Shaping a minibinder against an integron gene cassette protein

The target is an integron gene cassette protein from Gammaproteobacteria, and the binder is a helical miniprotein of 91 residues.

Target sequence: MTQDHLLPSDDELYRRVYEIAHYLWDPIGISEHPEAHDEYSGYLVALFGRAKTGDVGAIVEYMKWAETEHMGLSFNRENAERAAKALVAWKHFIDEHA

Starting binder: QKKLLKHLSKKELKLLNQLNVFADAAIDLLASIGKRYKNSEEAEKLIEEVAELHEKILAKGEVTSEDVYNFLKKADSIVQDFIEKNRKKQQ

Modelled complex:
């Protein structure tokens, strides 16, 4: 495999943001509505932008705001940190291959 | 030659760590999806598949950028297919 034709790094990162938001972060727990693939669409752009900075803390702070202020939930710190670390790992990997 | 492990660059060691983090994330995603769609039996099979792919790369004694990229693409495909398969069952 040559590196002459690289996938757009933003497109690849955005797909991972979608997966992680819906299936790893998933603070609402969309277990009864698996077809609700749009549930977190309003948060993806902000998560994507923060993931591009590589700052786990910035992502976690946004998730805290989203969970508490916007969704009206208690903050699940452990889950948010897990999801944010995965996002940053993907960002770093994509940068290494861009 | 296994003795060349001392000669892994800082970049190669970072790639190994990224590979491990990605494998854990894929396994967690598959488990979560399996629970969500009440399809844990298939999720377990897919988790084993991801774990086997991970182990094959580690068994080489060297992790390259291409190994990590190919692993991620394959693991992502497994996760996406699992999601789509379960979504269609809900239709």
């Amino acid at each position: 495999m040559t590196q002459d034709h690289l996938l757009p790094s933003d497109d690849e990162l955005y797909r991972r943001v979608y997966e992680i938001a819906h299936y790893l972060w998933d603070p609402i727990g969309i277990s009864e509505h698996p077809e609700a693939h749009d549930e977190y669409s309003g948060y993806l752009v902000a998560l994507f932008g923060r993931a591009k900075t590589g700052d786990v803390g910035a992502i976690v702070e946004y998730m805290k705001w989203a969970e508490t202020e916007h969704m009206g939930l208690s903050f699940n710190r452990e889950n948010a940190e897990r999801a944010a670390k995965a996002l940053v790992a993907w960002k770093h990997f994509i940068d290494e291959h861009a | 030659q296994k003795k060349l492990l001392k000669h892994l660059s800082k970049k190669e060691l970072k790639l190994l760590n990224q590979l491990n983090v990605f494998a854990d994330a894929a396994i967690d995603l598959l488990a979560s999806i399996g629970k969500r769609y009440k399809n844990s039996e298939e999720a377990e099979k897919l988790i084993e598949e991801v774990a086997e792919l991970h182990e094959k790369i580690l068994a080489k004694g060297e992790v390259t950028s291409e190994d990590v990229y190919n692993f991620l693409k394959k693991a992502d495909s497994i996760v996406q297919d699992f999601i789509e398969k379960n979504r269609k069952k809900q239709q």

The site is mostly helical. It includes the target's aromatic Y23, W90 and F93, aliphatic L24, A86 and A89, and charged R16, E19, R82, K85 and E96, along with a loop carrying I30, S31 and P34. All structures and binding effects here are computed rather than measured, and may be mistaken.

Each design is made from the best one so far, the incumbent, and compared with it. The starting binder cannot be placed on the target with confidence.

The first design swaps L to Y at position 15, in the binder's first helix, where the leucine has no reliable contacts to describe. The swap is predicted to leave binding about the same and is not kept. Y15 only grazes the target's E96, probably too little to anchor the binder.

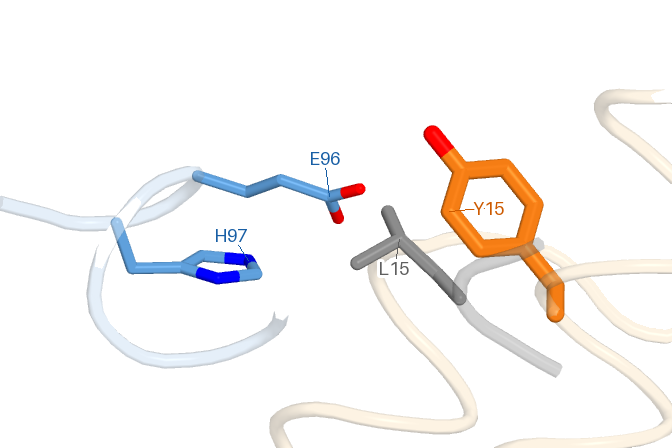
L to Y at position 15 near target E96 and H97, with the old side chain gray, the new one orange and target residues blue. Here and below, any dashes link polar atoms that lie close in one sampled model; the text goes by what most predictions agree on, which may be fewer bonds.

Next comes D to E at position 76, in the third helix, again with the old contacts unknown. This is expected neither to help nor to hurt, so D76 stays. The glutamate lies against target R16 and W90 and forms a salt bridge with the arginine, a sensible pairing that brings no evident gain.

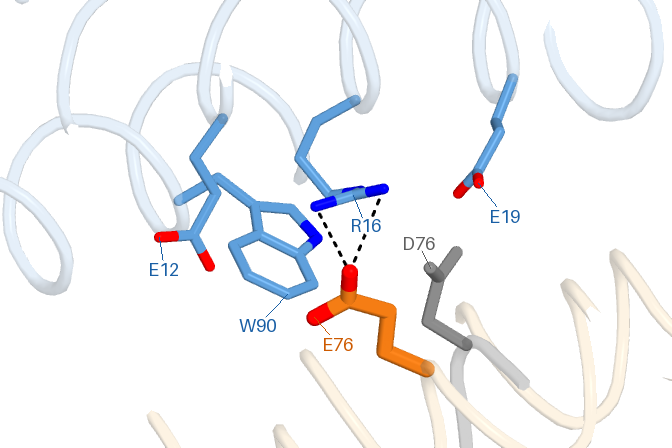
D to E at position 76, with target E12, R16, E19 and W90.

Back in the first helix, the swap is F to L at position 22, whose partners are likewise uncertain. It is predicted to improve binding, and this design becomes the incumbent. L22 rests on target A89 and W90. A smaller, more flexible hydrophobic side chain may fit beside the tryptophan more easily than a rigid ring.

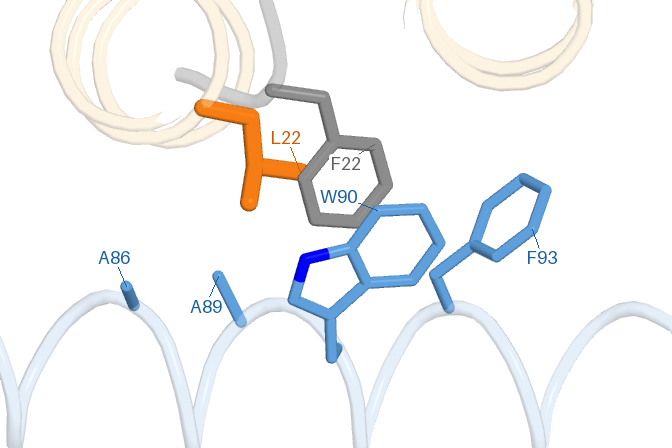
F to L at position 22, with target A86, A89, W90 and F93.

One turn away, binder Q18 makes glancing contact with target H92 and E96. Swapping Q to M at position 18 is predicted to be tolerated without benefit, and the glutamine stays. Methionine leans on target F93, perhaps trading weak polar contacts for a hydrophobic one of similar worth.

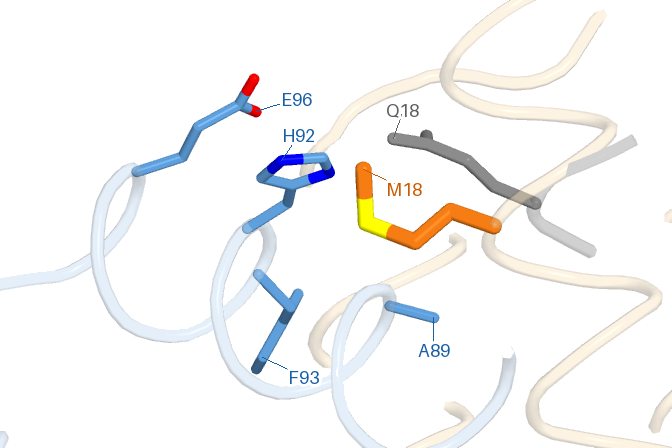
Q to M at position 18, with target A89, H92, F93 and E96.

Farther along the first helix, L to W at position 29 replaces a leucine that sits against target Y23. The swap is predicted to weaken binding greatly and is dropped. The binder no longer has a dependable placement, which suggests that the large indole ring lacks room here.

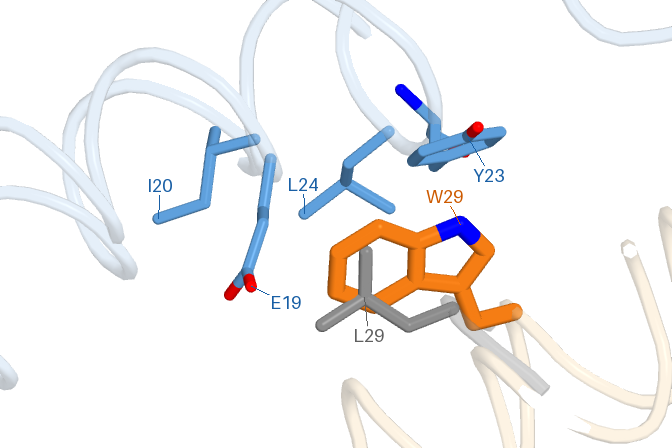
L to W at position 29, with target E19, I20, Y23 and L24.

In the same helix, binder A25 lightly brushes target L24 and A86. The swap of A to D at position 25 is expected to hurt, so the alanine remains. The binding arrangement becomes uncertain. A plausible cause is the cost of stripping water from a carboxylate and placing it among nonpolar side chains.

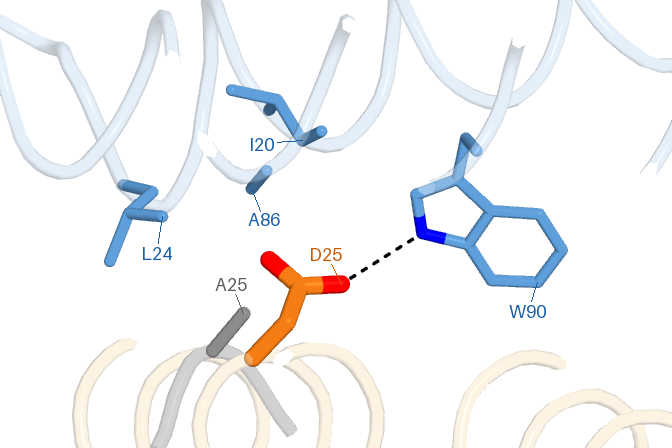
A to D at position 25, with target I20, L24, A86 and W90.

Two third-helix swaps come together: I to R at position 83 and R to L at position 87. The isoleucine lies against target Y23, which the original arginine just reaches. The pair is predicted to impair binding and is discarded. R83 still meets that tyrosine, L87 finds no lasting partner, and binder Y37 loses its contact with target P34. Charge at position 83 may be unwelcome, but either swap could be responsible.

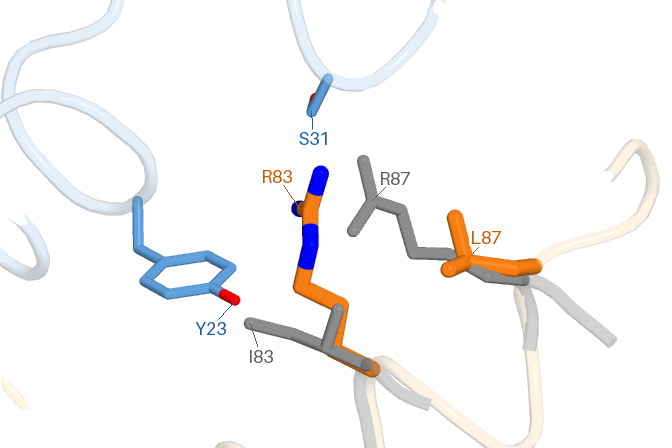
I to R at position 83 and R to L at position 87, with target Y23 and S31 and the old binder overlaid on the new pose.

Binder L72, also in the third helix, contacts target F93. Changing L to W at position 72 is predicted to be damaging, and the incumbent stands. No trustworthy pose emerges, so crowding among the target's aromatic rings is only a possible explanation.

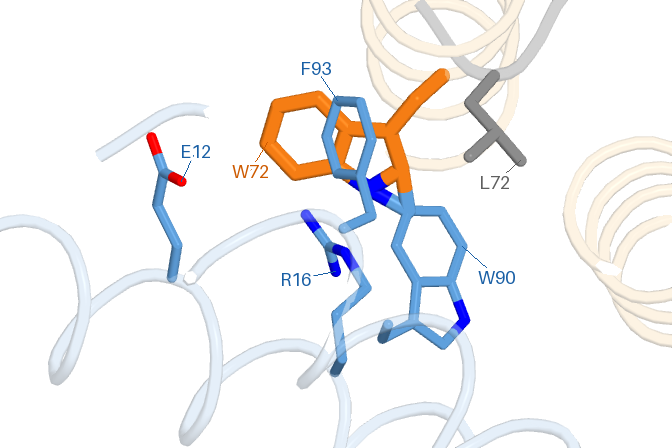
L to W at position 72, with target E12, R16, W90 and F93.

Another design combines Q to P at position 18 with Y to V at position 69. The glutamine skims target H92 and E96, while the third-helix tyrosine lies on target F93 and H97. Binding is predicted to weaken sharply, and neither swap is kept. The binder cannot be reliably positioned. Proline can disrupt a helix and valine covers less surface than tyrosine, so both may contribute.

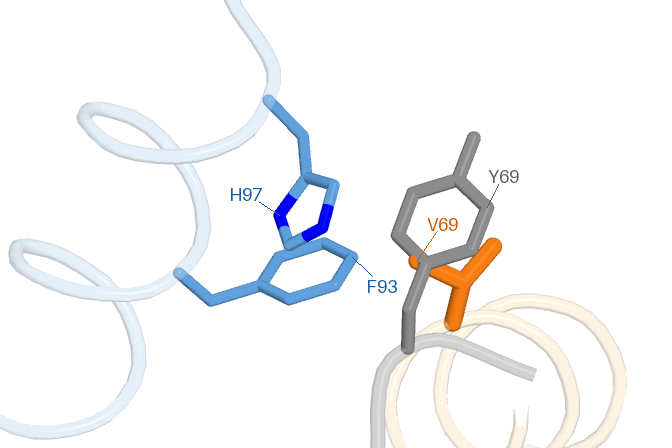
Y to V at position 69, with target F93 and H97 and the variant overlaid on the earlier design's pose.

Now the swaps are L to I at position 22 and L to I at position 29. The former leucine touches target A89 and W90, the latter target Y23. Together they are predicted to be neutral, leaving the incumbent in place. Both isoleucines retain those partners, I29 also reaches target L24, and binder R36 gains a hydrogen bond to the backbone of target P34. Added contacts need not yield a net gain.

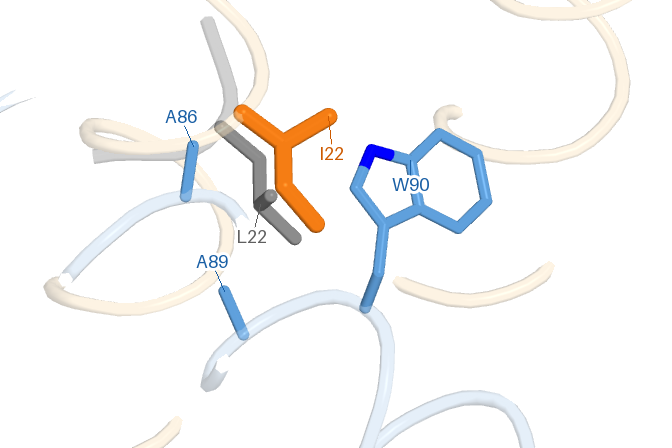
L to I at position 22, with target A86, A89 and W90.

The following design takes L to I at position 29 alone, changing the leucine beside target Y23. This is predicted to strengthen binding, and it becomes the incumbent. I29 keeps the tyrosine contact, while binder L22 now also meets target A86. Isoleucine's different branching may seat the helix more snugly. The comparison also suggests that isoleucine at position 22 cancels this benefit in the paired design.

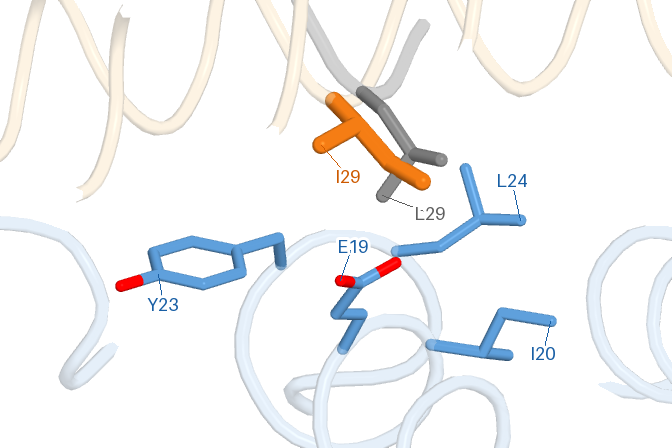
L to I at position 29, with target E19, I20, Y23 and L24.

At this point binder L22 touches target A86, A89 and W90, and binder L72 touches target F93. Swapping L to W at position 22 and L to N at position 72 is expected to hurt, and both leucines stay. W22 retains only target W90, N72 meets target W90 and F93, and binder Q18 settles against target H92. Binder R36 and Y37 lose their packing with target Y23 and P34, respectively. Bulk at 22 might shift the helix, or a polar amide at 72 might suit its aromatic neighbors poorly.

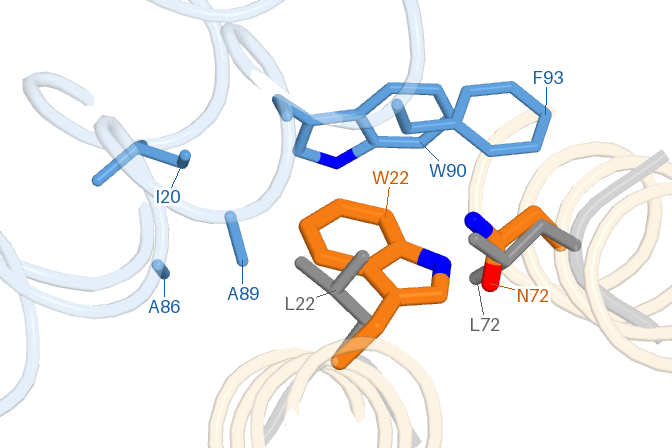
L to W at position 22 and L to N at position 72, with target I20, A86, A89, W90 and F93.

In the first helix, binder V21 nestles against target K85, A86 and A89. The swap of V to Q at position 21 is predicted to impair binding severely and is rejected. Glutamine keeps the lysine contact but loses both alanines. Their methyl groups probably call for a compact nonpolar partner.

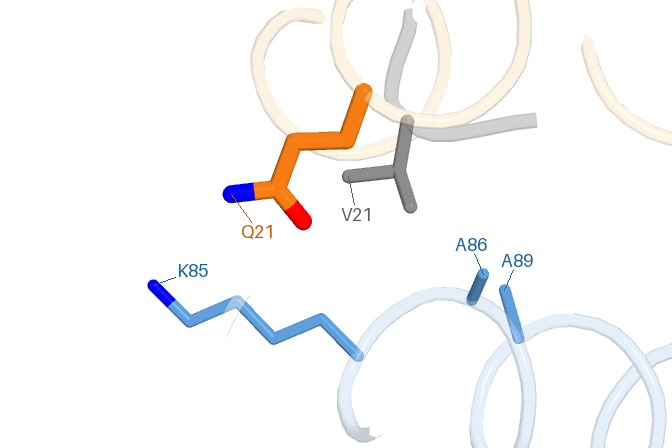
V to Q at position 21, with target K85, A86 and A89.

The next pair is L to Y at position 72 and R to S at position 87. In the incumbent, the leucine meets target F93 and the arginine hydrogen bonds to target Y18. The combination is predicted to be very damaging and is set aside. Y72 contacts target E12, W90 and F93 and hydrogen bonds to target E12 and R16. However, S87 merely grazes target Y23, and binder L22 leaves target A86. The lost arginine bond or the larger ring could outweigh the new interactions.

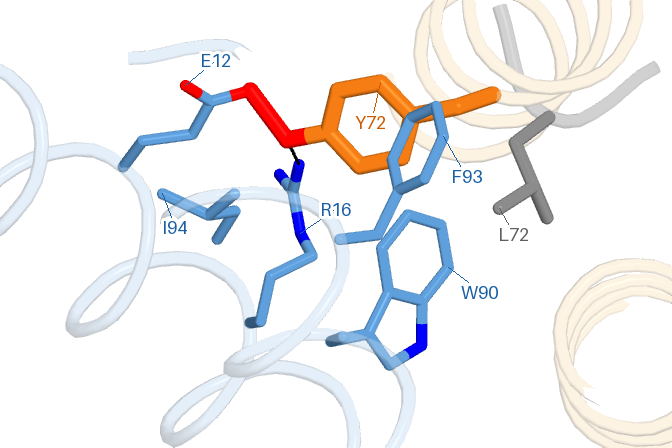
L to Y at position 72, with target E12, R16, W90, F93 and I94.

Also in the third helix, L to V at position 72 comes with I to L at position 83. The old leucine contacts target F93, and the isoleucine now only skims target E19 and Y23. This design is predicted to improve binding greatly and becomes the incumbent. V72 meets both W90 and F93 of the target, and L83 rests against target Y23, although binder L22 loses target A86. The third helix may fit more closely, but neither swap can be credited alone.

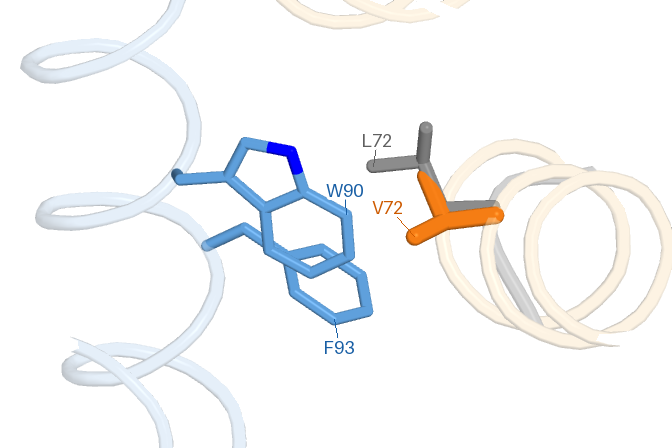
L to V at position 72, with target W90 and F93.

Binder K35, in the first helix, lies against S31 in the target's loop. Swapping K to H at position 35 is predicted to make little difference, so the lysine stays. Histidine keeps that contact and also touches and hydrogen bonds to target E32. Competition from water may make such a bond worth little.

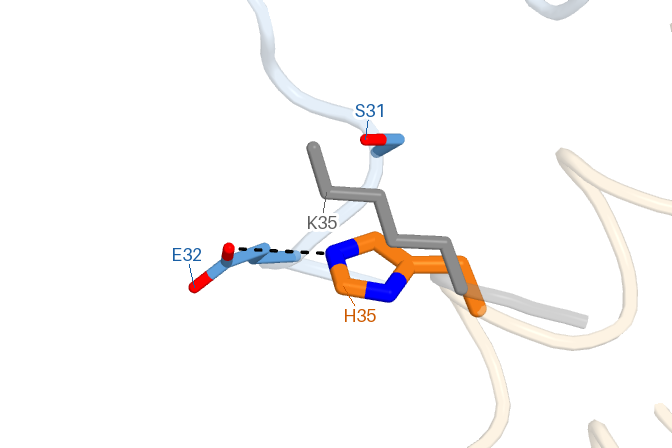
K to H at position 35, with target S31 and E32.

The best design overall carries F to L at position 22, L to I at position 29, L to V at position 72 and I to L at position 83. It has a confidently modelled interface and is predicted to bind far better than the start.

Final binder: QKKLLKHLSKKELKLLNQLNVLADAAIDILASIGKRYKNSEEAEKLIEEVAELHEKILAKGEVTSEDVYNFVKKADSIVQDFLEKNRKKQQ

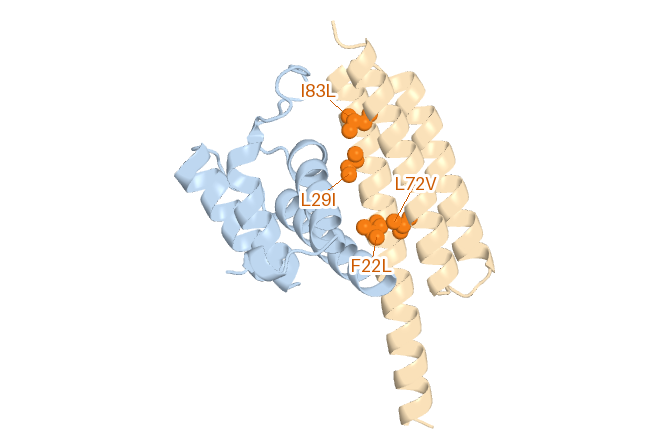
The final complex, with the target pale blue, the binder pale orange and side chains that differ from the start as orange spheres.

The predictions favor modestly sized hydrophobic side chains on the binder's first and third helices. The first helix offers V21 to target K85, A86 and A89, L22 to target A89 and W90, and I29 to target Y23 and L24. In the third, V72 and L83 are favored as a pair, the valine meeting target W90 and F93 and the leucine target Y23. Binder Y69 adds an aromatic surface against target F93 and H97.

Polar contacts surround this core. Binder D28 and D76 form salt bridges with target R82 and R16, respectively, while binder Q18, Q80 and R36 hydrogen bond to target E96, E19 and the backbone of A36. Their individual worth is not established, and extra hydrogen bonds do not reliably improve the predictions.

The single swaps argue against phenylalanine at binder position 22, tryptophan at 29 or 72, glutamine at 21 and aspartate at 25. The paired swaps add less certain warnings about proline within the first helix, shrinking Y69, bulk at 22, polar groups at 72 or 83, and replacing R87. Above all, the predictions favor a close nonpolar fit, tuned through small changes in side-chain size and branching.